# Shaping a minibinder against a peptidyl-prolyl cis-trans isomerase

A phenylalanine on one of the target's helices was the most distinctive residue of this site, offering a broad aromatic face with nonpolar and acidic neighbours close by. The target was a peptidyl-prolyl cis-trans isomerase, and the binder was a 65-residue protein built from strands and helices.

Target sequence: MNVPWAITNTSDGKDADLDIDPAKTYHAIINTTMGEIEIELLAQIAPLTVNNFVFLSEEGFYDGVVFHRVIPEFMIQTGDPTGTGTGSAGYRFKDEFDKNTTFDRTGVLAMANSGPGTNGSQFFLTVESTPHLNYKHTIFGYIVNGQEIADAISIAPTEGANKPITEISINSITIKTE

Starting binder sequence: MLRFIEVYFDNRVKLIFEDEKGELKEIYVSTIEEAEKVFEKYEVLEKAKRPVRMFVRTLEYVASR

A model of the two together, with the target as the first chain:
Amino acid sequence: MNVPWAITNTSDGKDADLDIDPAKTYHAIINTTMGEIEIELLAQIAPLTVNNFVFLSEEGFYDGVVFHRVIPEFMIQTGDPTGTGTGSAGYRFKDEFDKNTTFDRTGVLAMANSGPGTNGSQFFLTVESTPHLNYKHTIFGYIVNGQEIADAISIAPTEGANKPITEISINSITIKTE
Amino acid sequence: MLRFIEVYFDNRVKLIFEDEKGELKEIYVSTIEEAEKVFEKYEVLEKAKRPVRMFVRTLEYVASR
């Protein structure tokens, strides 16, 4: 598989910012072409997944990546740098399920996958409760602001495999602590 | 001579290489020290080193709690 690896540059080119501190509270600001979505990341529940997301975000991996699959009353999916639904980060990692963390609300941030232990870079944000996904997709965040942006993306006109006719993309993802 | 192919992360960090005959070889690392030794010994794609370090440290944290 020819999947782009994350870029290596930090602010000064050193590896100082590779790890998160799960004891801290992390938020992501996803700046999309339709507006901003703010997410609280669940670093205590899904440390591998959150650390991967933060790493890819800070490396600019998600910059310019489209929402390639959006479905009303369900979710919006992104994180594939090829925009086809078949791309990933160049590596795979295990699921991180928690019995008390379920798809029982809107605004859940979760990993897309192709079966157990196949997490890479693709993720989705729900716009409805989706309990049929419980314990099948790692949940690693919740929308805390901008649910209306996710909702608007979900109802964009689509063609083919639920791909928006007018491109909707991530401009950048900024990670904030505390 | 091993050519770096990819990494996989579950309860261990697995680096996958290809030998001269095209056979896949797996090398596991559990600590930053082990990872750095593998990086010194083999030609690992530079862009893959940071994900390896990140997952090693995350797995160490998970194991310690």
């Amino acid at each position: 598989m020819n999947v782009p690896w994350a870029i290596t540059n930090t602010s000064d080119g050193k590896d100082a910012d590779l790890d998160i501190d799960p004891a801290k509270t992390y938020h992501a600001i996803i700046n999309t072409t339709m507006g901003e979505i703010e997410i609280e990341l669940l670093a205590q529940i899904a440390p591998l997944t959150v650390n991967n997301f933060v790493f890819l975000s800070e490396e600019g991996f998600y910059d310019g990546v489209v929402f390639h699959r959006v479905i009303p009353e369900f979710m919006i999916q992104t994180g594939d740098p090829t925009g086809t639904g078949t791309g990933s980060a160049g590596y795979r990692f295990k699921d991180e399920f928690d019995k008390n963390t379920t798809f029982d609300r809107t605004g859940v941030l979760a990993m897309a996958n192709s079966g157990p232990g196949t997490n890479g870079s693709q993720f989705f944000l729900t716009v409805e409760s989706t309990p049929h996904l419980n314990y099948k997709h790692t949940i690693f965040g919740y929308i805390v602001n901008g649910q209306e942006i996710a909702d608007a993306i979900s109802i964009a006109p689509t063609e083919g495999a639920n791909k928006p006719i007018t491109e909707i993309s991530i401009n950048s993802i900024t990670i904030k602590t505390e | 001579m091993l050519r770096f192919i990819e990494v996989y992360f579950d309860n261990r960090v697995k680096l996958i290489f290809e030998d001269e005959k095209g056979e896949l070889k797996e090398i596991y690392v559990s600590t930053i020290e082990e990872a750095e030794k593998v990086f010194e010994k083999y030609e690992v794609l530079e862009k893959a080193k940071r994900p390896v370090r990140m997952f090693v440290r995350t797995l160490e944290y998970v194991a310690s709690r």

That phenylalanine, target F55, met R50, P51 and M54 of the binder's second helix, which ran on across target N51, L48 and P47. Nearby, binder F9 made backbone hydrogen bonds with R92 and K94 in a target loop.

All the structures and binding effects described here were predicted by computation, and none was measured in a laboratory. Each mutant was made from and compared with the baseline, meaning the best design up to that point.

## 1. V7E

Binder V7, in the first strand, only grazed target G90, Y91 and R92. In the V7E mutant, predicted binding was far weaker than in the baseline, and the mutation was dropped.

No reliable pose emerged. The valine's sparse contacts did not explain so large a loss, but glutamate favors strands less than valine does, and its charge may have been costly in partly nonpolar surroundings.

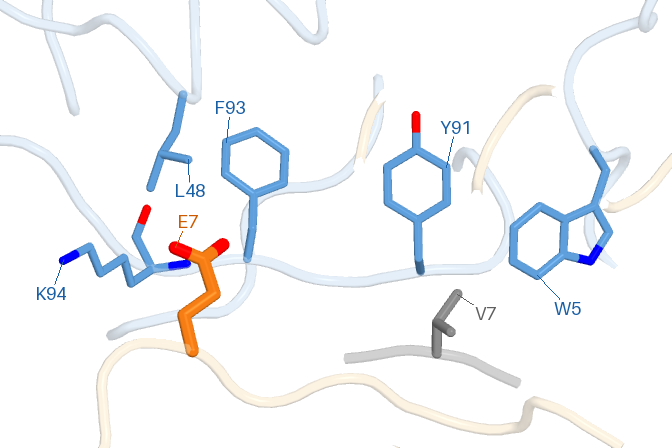
V7E laid onto the baseline pose near target L48, Y91 and F93, with the old side chain gray, the new one orange and target residues blue. In every panel, a dashed line is a polar contact in that particular model; some don't hold up in repeat predictions, and the text doesn't count them.

## 2. R50H

Binder R50, in the second helix, formed salt bridges with target D15 and E59, lay against T8 and F55, and hydrogen-bonded to the T8 backbone. R50H was predicted to be a probable wash, so the baseline kept its arginine.

The histidine rested on target T10 and F55 without the salt bridges. Those charge pairs may have been worth little overall, as is common where water competes for them.

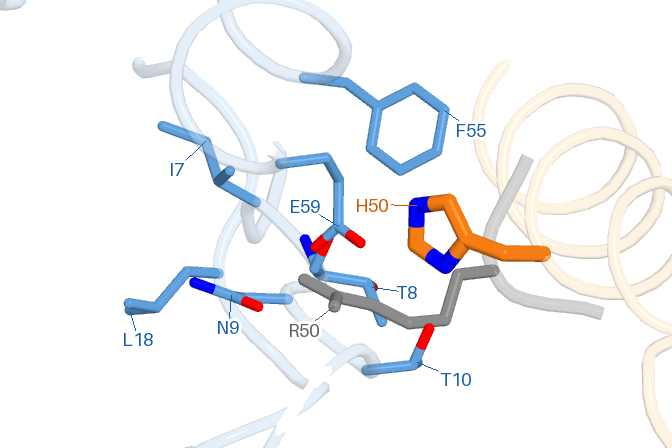
R50H with target residues including T8, T10, F55 and E59.

## 3. L59F

Farther along the same helix, binder L59 sat against target L48. L59F left the design a far weaker binder in the prediction and was not kept.

The mutant could not be placed on the target with confidence. Phenylalanine preserved the nonpolar character, so shape was the likelier problem: a larger, rigid ring may not have fitted where the leucines had met.

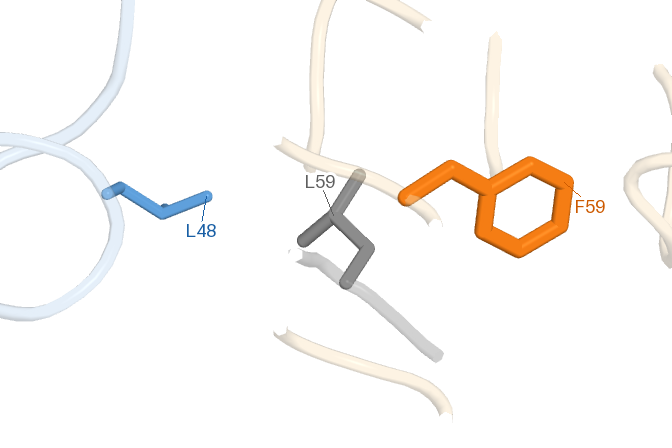
L59F laid onto the baseline pose beside target L48.

## 4. R50Y

R50Y put a tyrosine in place of the binder arginine that reached target T8, D15, F55 and E59. In this mutant, the modelled association was weaker than in the baseline, which stayed unchanged.

There was no dependable pose to inspect. Since histidine had been tolerated, lost charge alone was an unlikely cause, and the longer aromatic side chain may simply have been harder to accommodate.

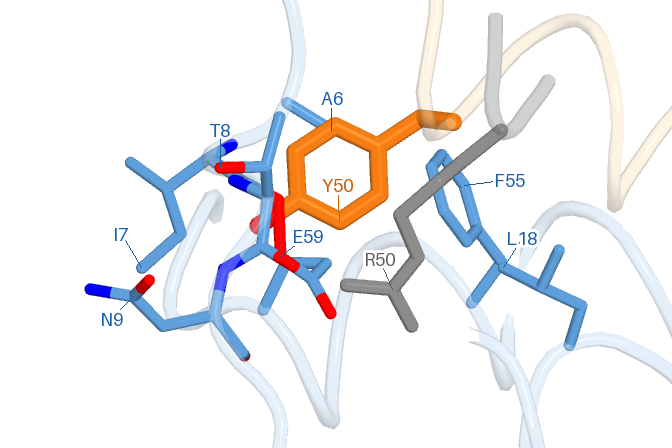
R50Y laid onto the baseline pose near target T8, L18, F55 and E59.

## 5. P51F

Binder P51, in the second helix, nestled against the rings of target F55 and Y91. P51F was computed to be a probable impairment, and proline stayed.

The prediction did not settle on a bound arrangement. An added ring might have stacked with the target's aromatics, but phenylalanine was perhaps too bulky for the space beside them.

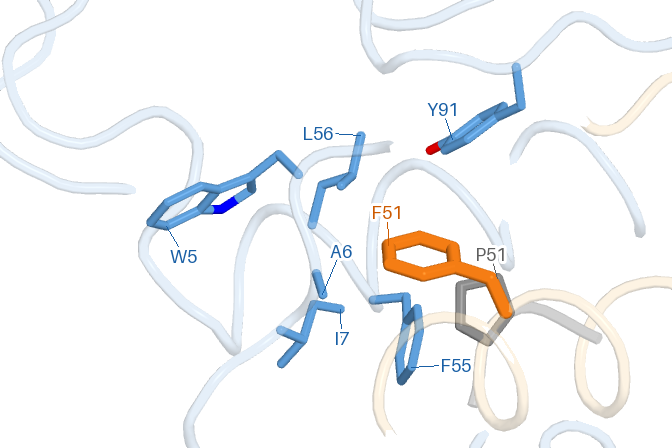
P51F with target residues including W5, F55 and Y91.

## 6. Y8H and M54I

Binder Y8, in the first strand, leaned on target R92 and hydrogen-bonded to the G117 backbone, while binder M54, in the second helix, touched target N51, N52 and F55. Together, Y8H and M54I left a weaker predicted binder, and neither was carried forward.

No trustworthy pose resulted, and the effects could not be separated. Isoleucine branches close to the backbone and may have fitted less well than flexible methionine, but the histidine could equally have been responsible.

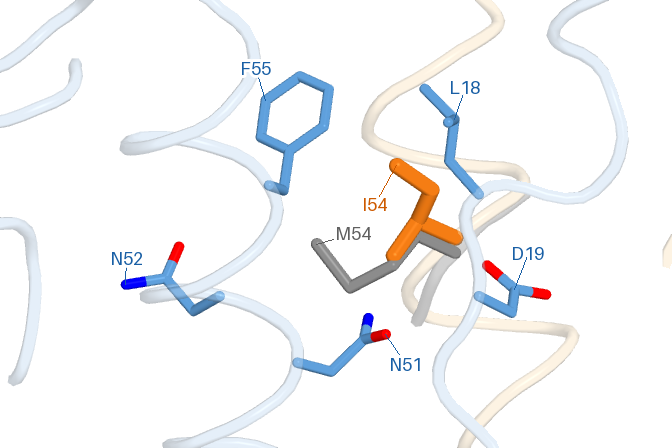
M54I with target L18, D19, N51, N52 and F55.

## 7. M54Q

M54Q placed a polar side chain of similar length where the binder's methionine had met target N51, N52 and F55. Binding was expected to be about as strong as in the baseline, so methionine was retained.

The binder shifted, with Q54 lying on target I7 and F55. Binder D10 gained a contact with target K94, and binder T58 gained packing against target N51. An unbranched, flexible side chain seemed adequate here, although the new contacts may have masked a local loss.

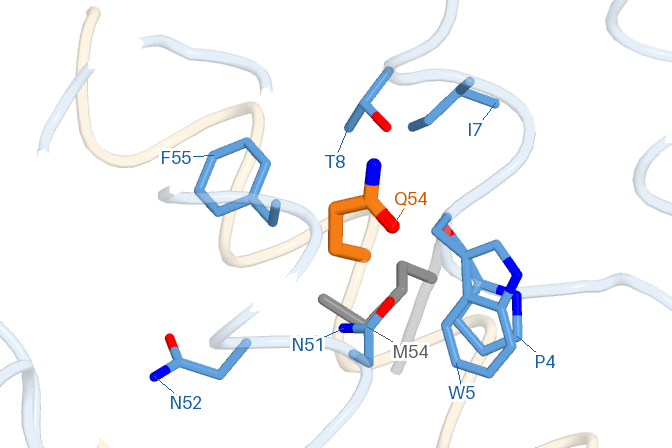
M54Q with target residues including I7, N51, N52 and F55.

## 8. M54Y and R65Q

This mutant changed binder M54, over target N51, N52 and F55, along with the binder's terminal R65, which hydrogen-bonded to the backbone of target Q44. The prediction made M54Y with R65Q a probable impairment, and both were set aside.

The bound geometry was uncertain. Tyrosine may have crowded the target helix, or the shorter glutamine may have failed to reach Q44, but neither mutation was tested alone.

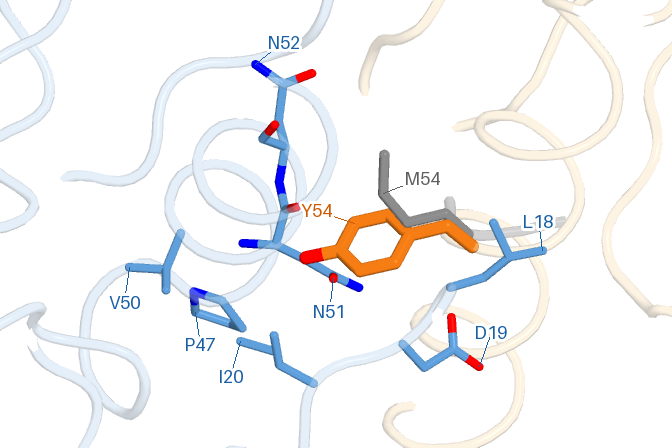
M54Y laid onto the baseline pose near target L18, P47, N51 and N52.

## 9. Y8L

Y8L removed the binder ring that lay on target R92, along with the hydroxyl available to bond with the G117 backbone. It left the design a far stronger predicted binder and became the new baseline.

L8 itself merely brushed target K94, but the binder moved. Binder F4 came onto target G90, Y91 and R92, while binder F9 gave up its packing on Y91 and F93 and its backbone bond with R92. The leucine's own contacts could not account for the gain. More plausibly, replacing the tyrosine let the first strand take a better alignment along the target loop.

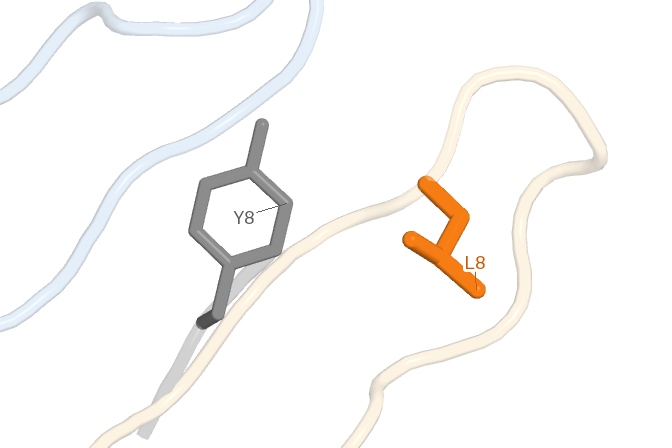
Y8L with the old binder laid onto the new pose, and no target residue near enough to be drawn.

## 10. R50P

In the new baseline, binder R50 rested on target F55 and paired with E59. In the R50P mutant, computed binding was far weaker, so arginine remained.

No convincing complex formed in the model. Proline removed the salt bridge, but histidine had done so harmlessly in the earlier pose. The backbone was a likelier cause, since proline lacks an amide hydrogen and, directly before binder P51, could have distorted the helix.

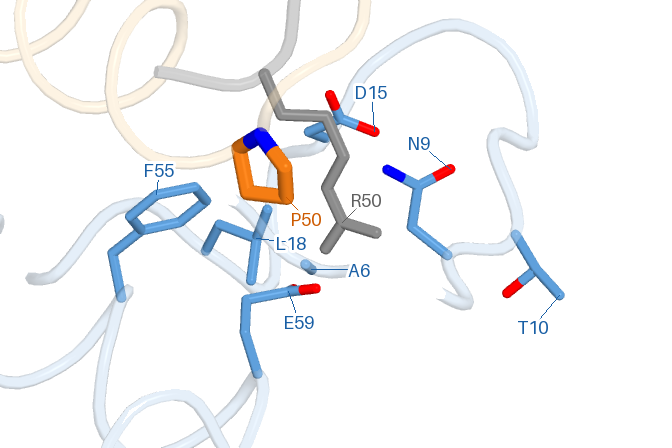
R50P laid onto the baseline pose near target D15, F55 and E59.

## 11. P51L

Binder P51 now touched target W5 as well as F55 and Y91. P51L came out of the prediction as a probable improvement and joined Y8L in the baseline.

The leucine lay against target F55 and Y91, and the pose shifted again. Binder L2 and I5 reached target I7, and binder V7 reached L48, while binder I5 left Y91 and binder R50 left target F55. Leucine probably suited the helix and covered the aromatic patch without phenylalanine's rigid bulk, though P51F had been tested on a different baseline.

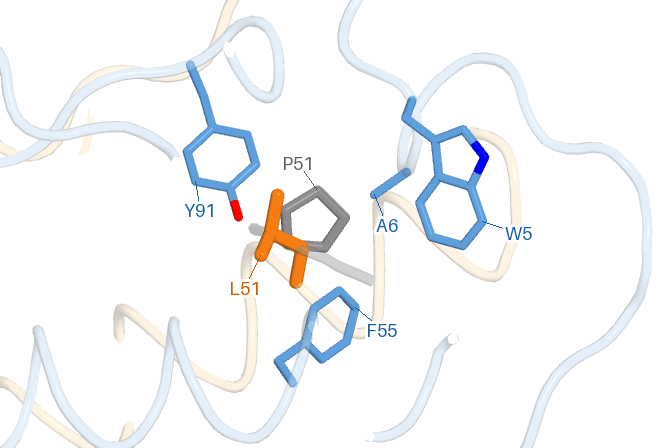
P51L with target W5, A6, F55 and Y91.

## 12. E46M and L51R

Binder E46, in the second helix, had no lasting contact with the target, whereas binder L51 covered target F55 and Y91. E46M with L51R left a far weaker binder in the model, and the baseline stood.

The mutant had no well-defined placement. Forcing a charged arginine into a nonpolar contact was the natural suspect, although an effect of E46M on the binder's own fold could not be excluded.

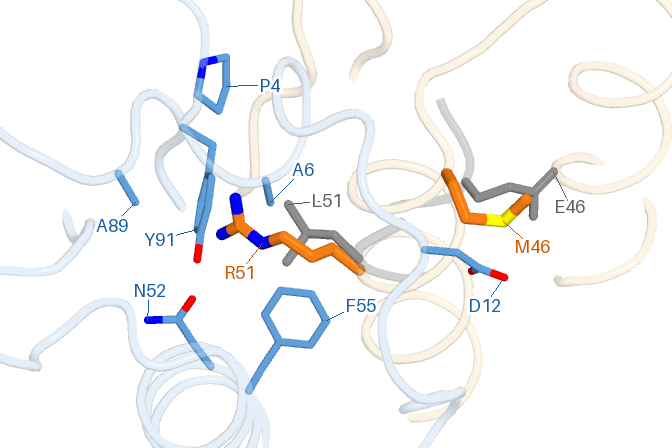
L51R and E46M laid onto the baseline pose, with target residues including A6, F55 and Y91.

## 13. V7Y

By now binder V7 was tucked against target L48 and F93, and it made the backbone hydrogen bonds with R92 and K94 that had first belonged to binder F9. In the V7Y mutant, the predicted hold on the target was far weaker than in the baseline, and valine was kept.

No credible pose was found. Tyrosine was probably too large to let the backbones pair. Taken with V7E, this suggested a need for a side chain both small and nonpolar.

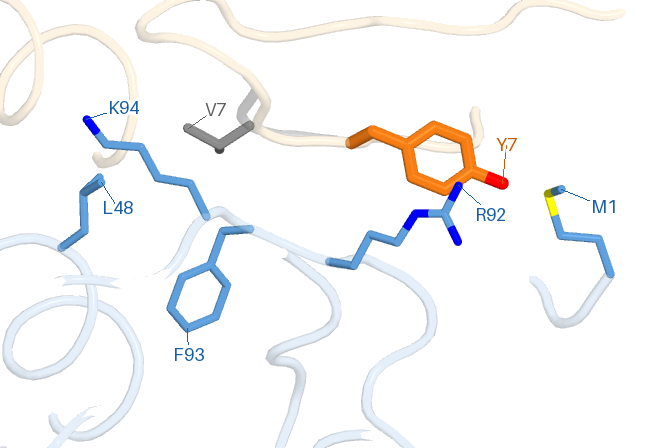
V7Y laid onto the baseline pose near target L48, R92, F93 and K94.

## 14. F4Y and V62I

Binder F4, in the first strand, lay across target G90, Y91 and R92, and binder V62, late in the second helix, touched target P47. F4Y with V62I was modelled as a probable improvement, and both entered the baseline.

I62 reached target L48 as well as P47, while Y4 only skimmed G90 and R92. Binder I5 regained target Y91, and binder E6 lost its salt bridge with R92. Broader nonpolar packing was a plausible source of the gain, but neither mutation could be credited alone.

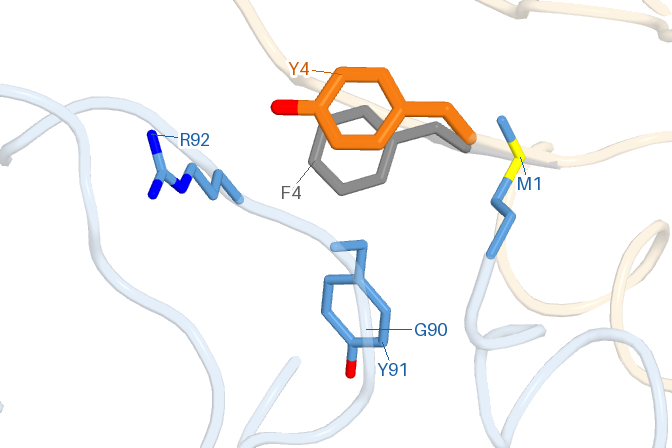
F4Y with target M1, G90, Y91 and R92.

## 15. L45N and T58L

Binder L45, in a loop, touched target T8. Binder T58, in the second helix, sat on target P47 and L48 and hydrogen-bonded to N51. L45N with T58L left the design a far weaker predicted binder, and the pair was discarded.

L58 touched target L48 and N51 without the hydrogen bond, and N45 scarcely reached target A6. Binder Y4 gained packing and a hydrogen bond with target R92, but binder V7 lost L48, and binder A48 lost its backbone bond with A6 and its contact with I7. The damage may therefore have come from either end of the helix.

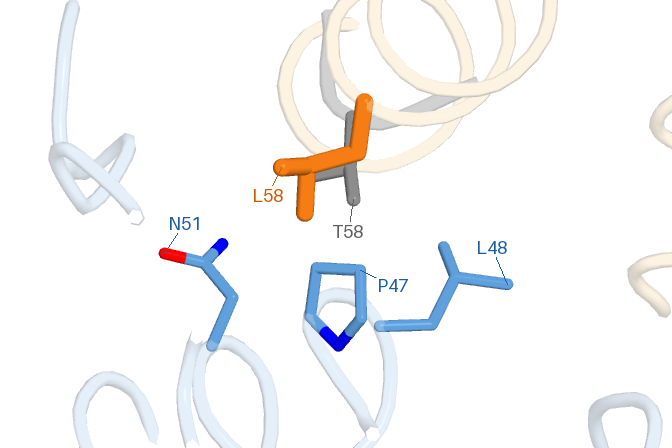
T58L with target P47, L48 and N51.

## 16. K47T and M54Q

Binder K47, early in the second helix, lay along target W5, N9 and E59, with a hydrogen bond to N9 and a salt bridge to E59. Binder M54 still met target N51, N52 and F55. With K47T and M54Q, expected binding was weaker than in the baseline, and neither was adopted.

T47 still touched target W5 and N9 but lost the polar bonds. Q54 lay on target N51 and F55 and hydrogen-bonded to N51 and the L18 backbone. Because M54Q alone had been roughly neutral, losing the lysine was the likelier cause, though that comparison came from an earlier pose.

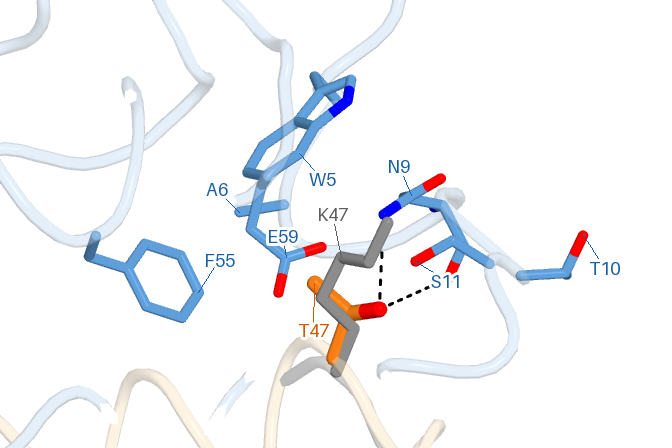
K47T with target residues including W5, N9 and E59.

## What this target wants from a binder

The best design was mutant 14, which carried F4Y, Y8L, P51L and V62I. Its interface was modelled with confidence, and its predicted binding was far better than that of the start.

Final binder sequence: MLRYIEVLFDNRVKLIFEDEKGELKEIYVSTIEEAEKVFEKYEVLEKAKRLVRMFVRTLEYIASR

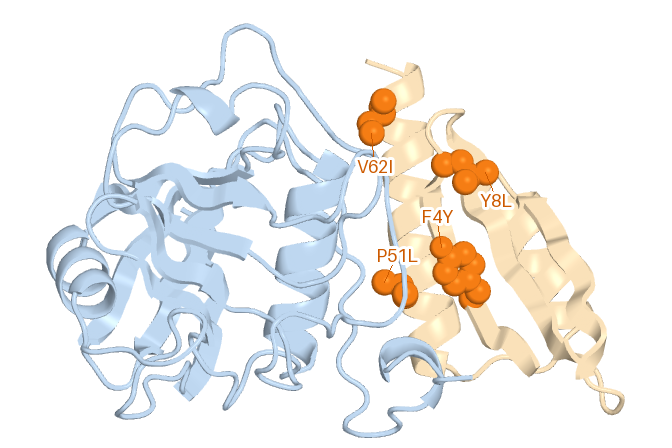
The whole final complex, with the target pale blue, the binder pale orange and the side chains that differ from the start as orange spheres.

The predictions favored a binder strand paired with the backbone of target R92 and K94, here through I5 and V7. Position 7 appeared to need a compact nonpolar side chain against target L48 and F93. At position 8, leucine did much better than tyrosine despite hardly touching the target.

Along the binder's second helix, they favored medium-sized nonpolar side chains: leucine at 51 on target F55 and Y91, leucine at 59 on L48, and isoleucine at 62 on P47 and L48, the last tested only alongside F4Y. Position 54 accepted flexible methionine or, in the starting design, glutamine. The polar contacts that seemed worth keeping were binder T58 with target N51 and binder K47 with target N9 and E59, although that evidence came from double mutants.

The predictions disfavored glutamate or tyrosine at binder position 7, phenylalanine at 51 or 59, tyrosine or proline at 50, and probably arginine at 51. Overall, they favored side chains that fitted closely enough to let strand and helix lie on the target together, and added bulk often seemed to work against that fit.